# Side-chain chemistry at a nanobody interface with an LprI-like protein

A protein surface that mixes methionines and aromatic rings with acidic side chains sets a binder two tasks: covering the nonpolar groups, and leaving each carboxylate with either water or a polar partner. The largely helical site examined here posed this problem. It belongs to a lysozyme inhibitor LprI-like N-terminal domain-containing protein from Sphingomonadales, of which the sequence may represent one domain. All structures and binding outcomes below were computed, and none was measured.

Target sequence: MIAVLLLLLAQPDANAAAATEALDDCADPQAQQEMNRCAYLDFQSADAALNEEWATTVAAMKAADAEIDREYDQQPGHYETLLEGQRAWLKYRDAQCLMESFEARGGSMQPMLENFCMTYLTELRIQQLRLMTAGPER

Starting nanobody: EVQLVESGGGLVQPGRSLTLSCAASGSIPDSQPMGWYRQAPGKQRELVAAISSSGAGYADSVKGRFTISRDNAKNSIYLQMNSLRPEDTALYYCARLIPPPDGSPYWGQGTQVTVSS

The two are predicted to dock like this:
Amino acid sequence: MIAVLLLLLAQPDANAAAATEALDDCADPQAQQEMNRCAYLDFQSADAALNEEWATTVAAMKAADAEIDREYDQQPGHYETLLEGQRAWLKYRDAQCLMESFEARGGSMQPMLENFCMTYLTELRIQQLRLMTAGPER
Amino acid sequence: EVQLVESGGGLVQPGRSLTLSCAASGSIPDSQPMGWYRQAPGKQRELVAAISSSGAGYADSVKGRFTISRDNAKNSIYLQMNSLRPEDTALYYCARLIPPPDGSPYWGQGTQVTVSS
Repeated sequence: MIAVLLLLLAQPDANAAAATEALDDCADPQAQQEMNRCAYLDFQSADAALNEEWATTVAAMKAADAEIDREYDQQPGHYETLLEGQRAWLKYRDAQCLMESFEARGGSMQPMLENFCMTYLTELRIQQLRLMTAGPER
Repeated sequence: EVQLVESGGGLVQPGRSLTLSCAASGSIPDSQPMGWYRQAPGKQRELVAAISSSGAGYADSVKGRFTISRDNAKNSIYLQMNSLRPEDTALYYCARLIPPPDGSPYWGQGTQVTVSS
């Protein structure tokens, strides 16, 4: 009984302290390099949200494909067509945001501008994918 | 369609301060990157400050002197310009950094800042 109680009181969580420091770094960044890093972290968060939405959208498109009567319909399936569009969109996102960063070409905020664009376009794409599964039925 | 209107420019002596305002006619999402550009006669435009949901950044030429900020309650973006120099003389304009999908204009009409003795 004493050993179990000591384990419950054992130690402060070092990961909580590290997480608190990371949040402080982006709450009030003081240097352009910190601002660039924070923009990248914001993009990573948007990209993770896109991956979650993608999984939902893919499931809906595969369900729609299961209802295709393939004896009479030889068009590409919903999922295959969605996937081709997503691959093209990823190439577009990368190229467009590199172009947007050229507004500060060679300057210290260039990476920040790129990631501002990456976040924005990724959030717009999330909304587009959501609408594909929310459309009207006939 | 959301319009952008700049104000606050004028003639000031070197070393003085000005605050520029950009009023939007509607809401601008926090994640939409916004910025201030400037263009002097005969020069290419320069992005001097940018702001989005993850923070703000500055061109090396104005860092430490200019501050961009946002007031969502007023649908407004500001540029505080301190320690103004003659080379800061330009037409300043507020802009969306990414083309909006609804065809809204990227920029406003601009406000003139002239720094001269």

Numbering is sequential along each chain and follows no antibody scheme. The starting nanobody engaged the site through its framework and all three binding loops, CDR1 to CDR3. Each mutant was built on and compared with the best design up to that point, called the parent.

## The binding loops and the target's aromatic residues

The first mutant carried proline in place of Ser31 in CDR1 and isoleucine in place of Pro99 in CDR3. The serine had hydrogen-bonded to target Glu123, while the proline had grazed target Glu100. Predicted affinity fell. No reliable pose emerged, and although proline lacks serine's hydroxyl, either change could have been responsible.

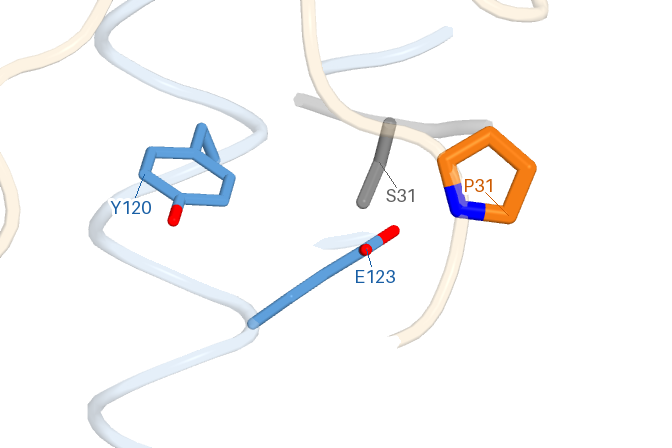
Proline (orange) in place of Ser31 (gray), overlaid on the parent's pose, with target Tyr120 and Glu123 in blue. These views use one predicted model apiece and draw its polar contacts as dashes; the description keeps to bonds found in a majority of the models.

Leucine was next put in place of Gly57, a CDR2 residue in light contact with target Gln32, Met35, Met109 and Met112. Predicted binding was far weaker, and the complex could not be modelled with confidence. Glycine has no side chain, so it probably allowed a close approach that leucine obstructed.

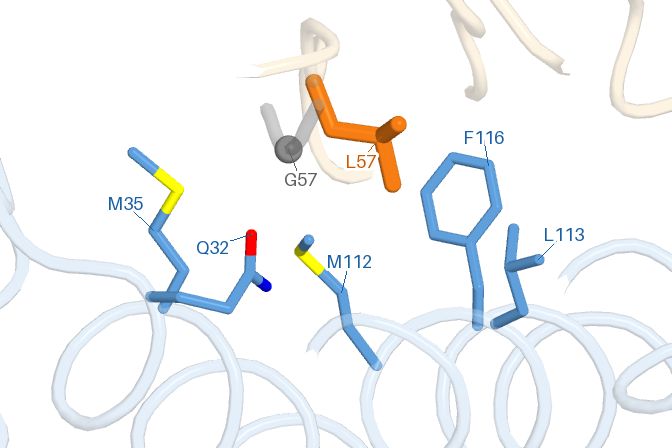
Leucine in place of Gly57, with target Gln32, Met35, Met112, Leu113 and Phe116.

Tyrosine in place of Ser54, which had rested against target Asp42, was predicted to impair binding. The mutant's pose was uncertain, but a large ring may have been hard to accommodate beside the carboxylate.

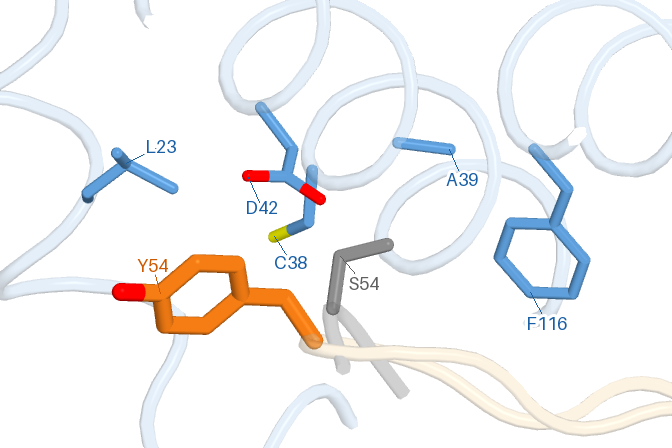
Tyrosine in place of Ser54, with target Cys38, Ala39, Asp42 and Phe116.

Threonine in place of Ala56 enlarged a residue that had only brushed target Met35 and Met112. Predicted affinity was essentially unchanged. The threonine also reached target Gln32 and Phe116, but every contact stayed slight, which may explain the lack of effect.

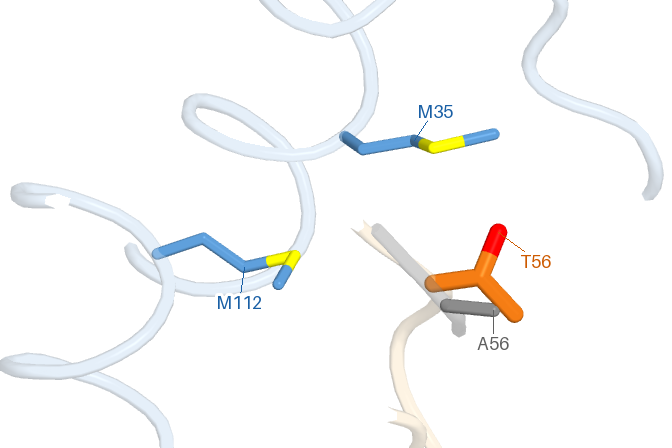
Threonine in place of Ala56, with target Met35 and Met112.

Glutamine in place of Ser52, which had lain against target Phe116, left predicted binding about the same. The longer side chain kept that contact, hydrogen-bonded to the same residue's backbone and reached target Thr119. The cost of ordering and desolvating a flexible amide may have offset these additions.

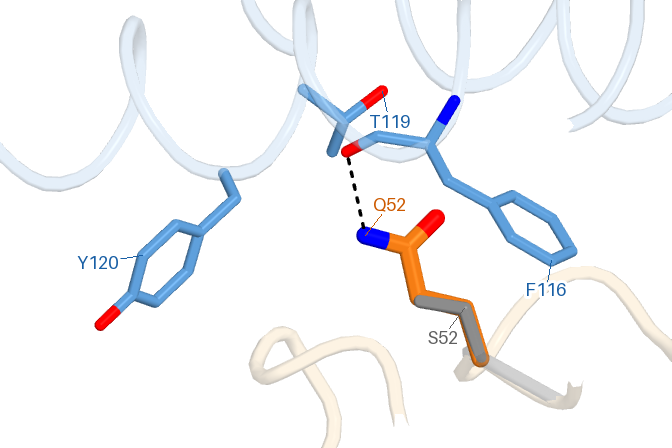
Glutamine in place of Ser52, with target Phe116, Thr119 and Tyr120.

The next mutant combined arginine in place of Ser52, glycine in place of Ser53 and alanine in place of Ile98. On the target, Phe116 had contacted the first serine, Asp42 had hydrogen-bonded to the second, and Glu100, Cys117 and Tyr120 had met the isoleucine. Predicted affinity hardly moved. Arg52 lay along target Phe116 and Thr119 and formed a salt bridge with target Glu123, while the binder's Pro99 backbone hydrogen-bonded to target Tyr120. However, Gly53 made no steady contact, Ala98 retained only the tyrosine, and the binder's Ser31 and Ser54 lost their partners. Gains and losses plausibly cancelled.

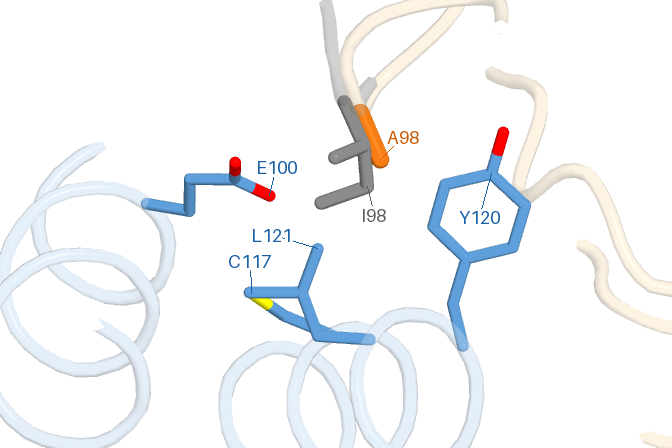
Alanine in place of Ile98, with target Glu100, Cys117, Tyr120 and Leu121.

Phenylalanine in place of Pro33, a CDR1 residue seated against target Phe116 and Tyr120, was predicted to diminish binding severely. No dependable pose was obtained. The compact proline probably fitted against these rings, or shaped the loop, in a way that phenylalanine could not.

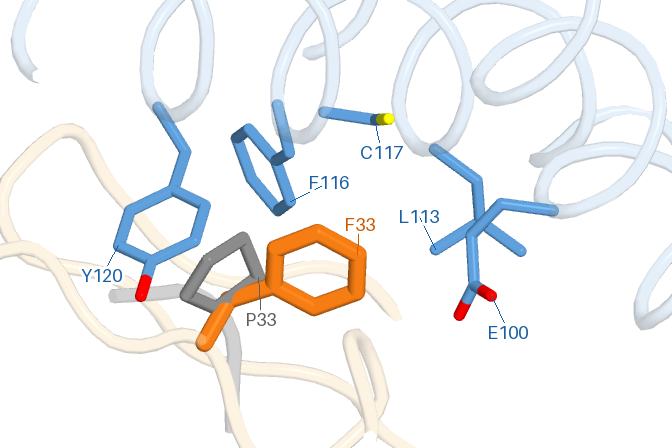
Phenylalanine in place of Pro33, with target Leu113, Phe116, Cys117 and Tyr120.

Leucine in place of Pro33 was then combined with valine in place of the binder's Gln32 and histidine in place of Pro99. That glutamine had both packed against and hydrogen-bonded to target Tyr120, and the prolines had made the contacts described above. Predicted affinity fell steeply, leaving no trustworthy pose. Disruption of CDR1 against the aromatic residues was a likely cause, although the three changes could not be separated.

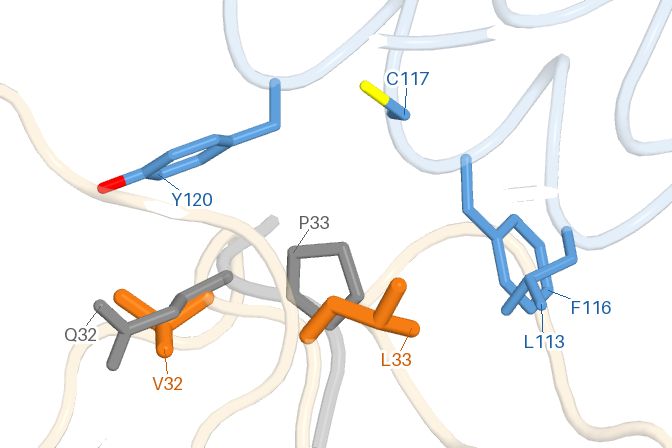
Leucine in place of Pro33 and valine in place of binder Gln32, with target Phe116 and Tyr120.

## CDR2 and the helices bearing target Asp42 and Glu123

With the starting design still the parent, glutamine in place of Ser52 and threonine in place of Ala56 were joined by arginine in place of Ser53. The first two sites had touched target Phe116 and, lightly, target Met35 and Met112, while Ser53 had hydrogen-bonded to target Asp42. Predicted affinity rose, and this mutant became the parent. Arg53 formed a salt bridge with target Glu123, and Gln52 and Thr56 behaved as they had singly, although the binder's Ser31 and Ser54 lost their contacts. Since the other two changes had each been neutral, the new charge pair was the likeliest cause, possibly with their help.

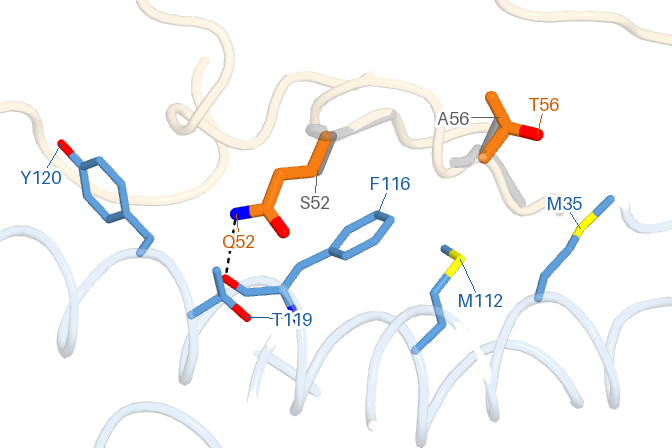
Glutamine in place of Ser52 and threonine in place of Ala56, with target Met35, Met112, Phe116 and Thr119.

Phenylalanine in place of Gly55, which had scarcely reached target Phe116, was predicted to boost binding and was carried forward. The ring packed against target Cys26, Met35, Cys38, Asp42 and Phe116, and the binder's Arg53 gained a salt bridge to that aspartate. Covering this mostly nonpolar patch probably supplied much of the benefit.

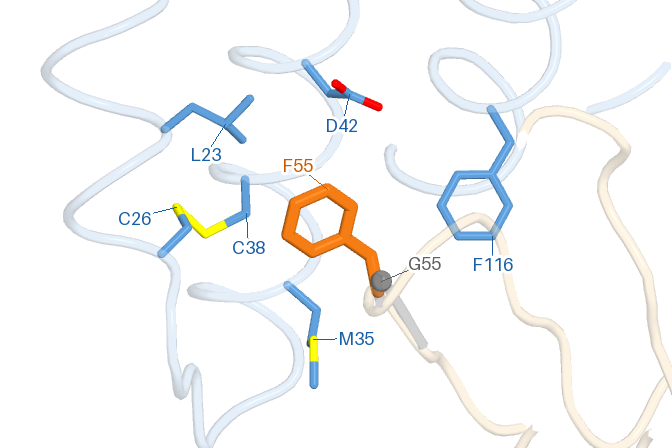
Phenylalanine in place of Gly55, with target Cys26, Met35, Cys38, Asp42 and Phe116.

The following mutant had isoleucine in place of Phe55, leucine in place of Gly57 and serine in place of Pro105. The phenylalanine had covered that patch, the glycine had skimmed target Gln32, Met109 and Met112, and the proline had made no lasting contact. Predicted binding was much weaker. Ile55 still occupied the patch and Leu57 pressed against target Met109, Met112, Leu113 and Phe116, but framework Tyr37 lost its hydrogen bond to target Glu103, and framework Leu47 left target Met109. Given its earlier effect alone, the leucine had probably wedged the surfaces apart, so that local contacts came at the expense of others.

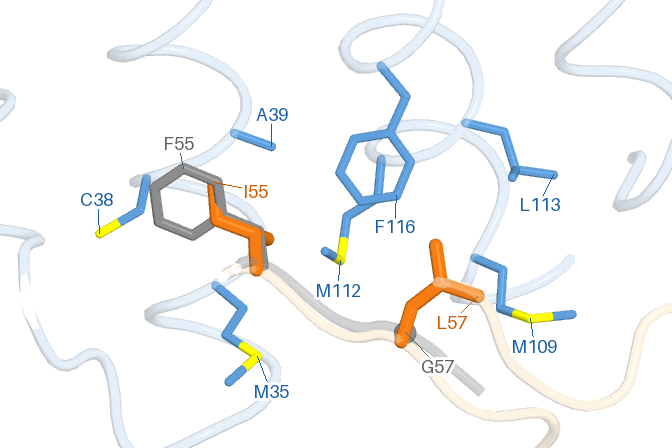
Isoleucine in place of Phe55 and leucine in place of Gly57, with target Met35, Met109, Met112 and Phe116.

Isoleucine in place of Phe55 was also paired with aspartate in place of Tyr58, whose backbone had hydrogen-bonded to target Gln32. The pair was predicted to improve binding, and the mutant became the parent. Ile55 packed against target Met35, Cys38, Ala39, Met112 and Phe116, Asp58 kept the backbone bond, and framework Asp60 gained a hydrogen bond to the backbone of target Ser108. Meanwhile the binder's Arg53 let go of target Asp42, and its Lys63 of target Ser108. This mixed exchange did not reveal which change had helped.

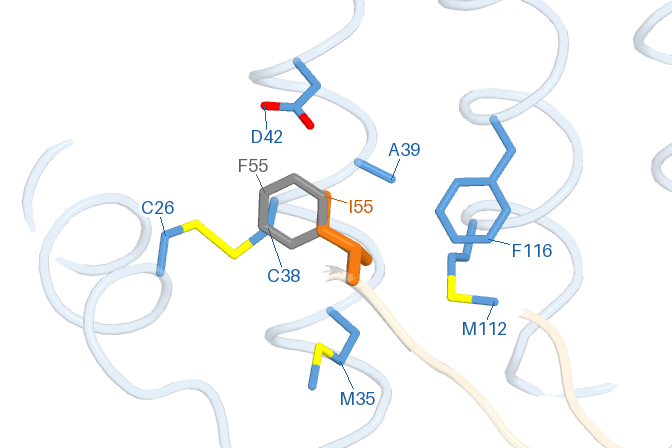
Isoleucine in place of Phe55, with target Met35, Cys38, Ala39, Met112 and Phe116.

## CDR2 and the methionine-rich surface

Isoleucine in place of Gln52, tryptophan in place of Ile55 and valine in place of Gly57 were tested together. The glutamine had engaged target Phe116 and Thr119, Ile55 the nonpolar patch, and the glycine, faintly, target Gln32, Met109 and Met112. Predicted affinity fell sharply, and no pose could be assigned with confidence. Crowding at position 57 would fit the leucine mutants, though the other changes may have contributed.

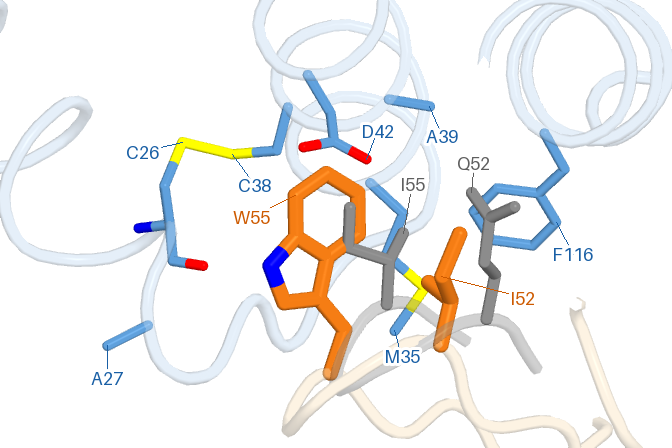
Tryptophan in place of Ile55 and isoleucine in place of Gln52, with target Met35, Cys38, Asp42 and Phe116.

Serine in place of Thr56, which had lightly touched target Gln32, Met35 and Met112, made no appreciable difference to predicted binding, and threonine was retained. Serine grazed the same residues and target Phe116, suggesting that the methyl group contributed little.

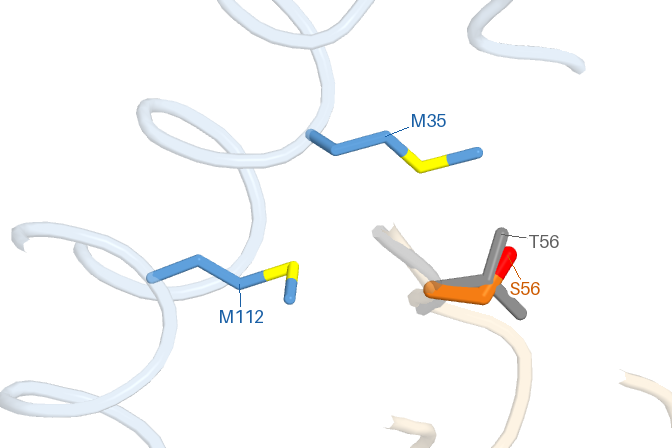
Serine in place of Thr56, with target Met35 and Met112.

Another mutant placed serine in place of Arg53, isoleucine in place of Gly57 and glycine in place of Ser104. The arginine had paired with target Glu123, Gly57 had lain beside the target's methionines, and Ser104 had lacked a steady partner. Predicted binding was far weaker, with no reliable structure for the complex. Both the lost charge and the added bulk at position 57 were plausible causes.

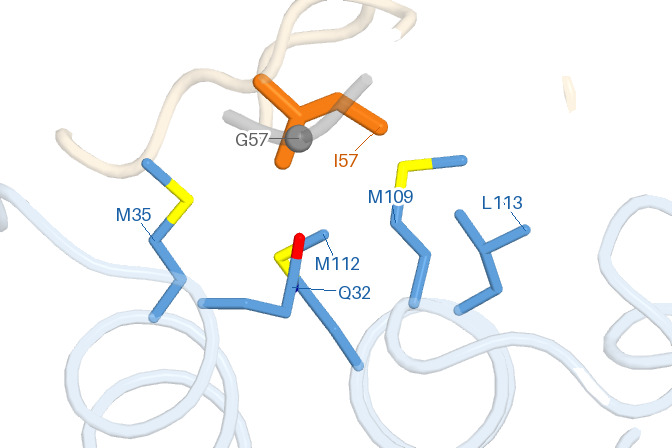
Isoleucine in place of Gly57, with target Gln32, Met35, Met109, Met112 and Leu113.

Methionine in place of Gln52 and glutamate in place of Asp58 altered residues that had hydrogen-bonded to target Phe116 and Gln32, respectively. Predicted affinity stayed level, and the parent was kept. Both bonds disappeared, but Met52 packed against target Phe116, Thr119 and Tyr120, and the binder's Lys63 bonded to target Gln32, perhaps in compensation.

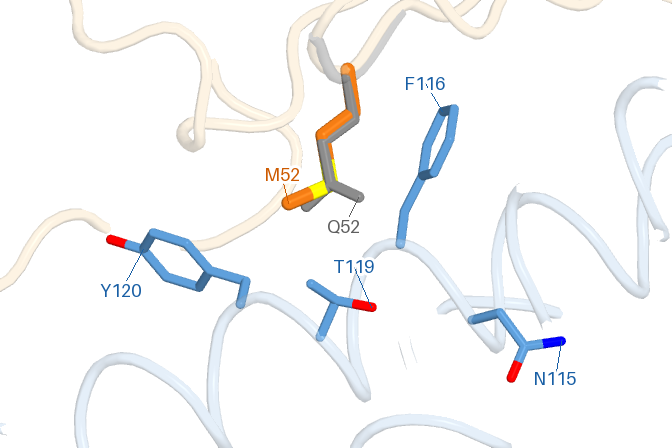
Methionine in place of Gln52, with target Asn115, Phe116, Thr119 and Tyr120.

Serine in place of Pro33 was combined with valine in place of Ala50 and phenylalanine in place of Thr56. The proline had sat against target Phe116 and Tyr120, the alanine had brushed target Met112, Leu113 and Phe116, and the threonine had made the light contacts noted above. These changes were predicted to impair binding. Val50 packed against target Met109, Leu113 and Phe116, and Phe56 against target Met35, but Ser33 kept only a faint contact with target Phe116. The binder's Gln52 also left target Thr119, and its Asp58 lost the backbone bond. The new packing apparently failed to repay these losses.

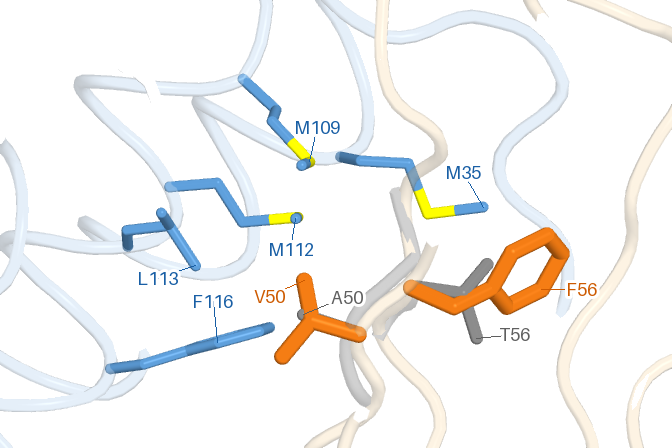
Valine in place of Ala50 and phenylalanine in place of Thr56, with target Met35, Met109, Leu113 and Phe116.

Phenylalanine in place of Gln52, arginine in place of Ile55 and glutamate in place of Gly57 altered residues that together had faced target Phe116, Thr119 and the three methionines. Predicted affinity fell greatly, and the pose was unresolved. Two charged side chains on a largely nonpolar surface were probably costly, although no single change could be blamed.

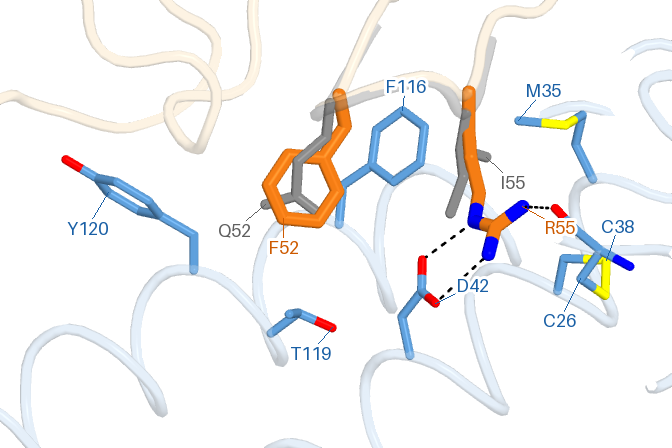
Arginine in place of Ile55 and phenylalanine in place of Gln52, with target Met35, Asp42, Phe116 and Thr119.

## The interface as a whole

The best design carried glutamine in place of Ser52, arginine in place of Ser53, isoleucine in place of Gly55, threonine in place of Ala56 and aspartate in place of Tyr58. Its predicted binding was far stronger than that of the starting nanobody, and its interface was modelled with confidence.

Best design: EVQLVESGGGLVQPGRSLTLSCAASGSIPDSQPMGWYRQAPGKQRELVAAIQRSITGDADSVKGRFTISRDNAKNSIYLQMNSLRPEDTALYYCARLIPPPDGSPYWGQGTQVTVSS

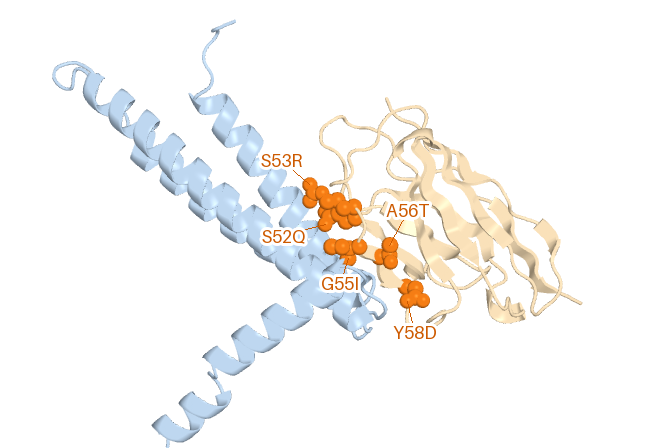
The whole complex, with the target pale blue, the binder pale orange and side chains that differ from the start as orange spheres.

The predictions favored a substantial hydrophobic side chain at binder position 55, isoleucine or phenylalanine, against target Met35, Cys38 and Phe116, and apparently arginine at 53 to pair with target Glu123. The preferred designs also kept the binder's Gln32, Pro33 and Ile98 around target Tyr120. In the framework, Tyr37 and Arg45 held target Glu103, Leu47 covered target Met109 and Leu113, and Asp60 bonded to target Ser108, although these four were never varied.

Binder position 52 accepted serine or a long flexible side chain, 56 accepted small residues, and 58 tolerated acidic ones. The predictions argued against tyrosine at 54 and against replacing Pro33. Above all they favored glycine at 57, since every mutant with a side chain there had far weaker predicted binding.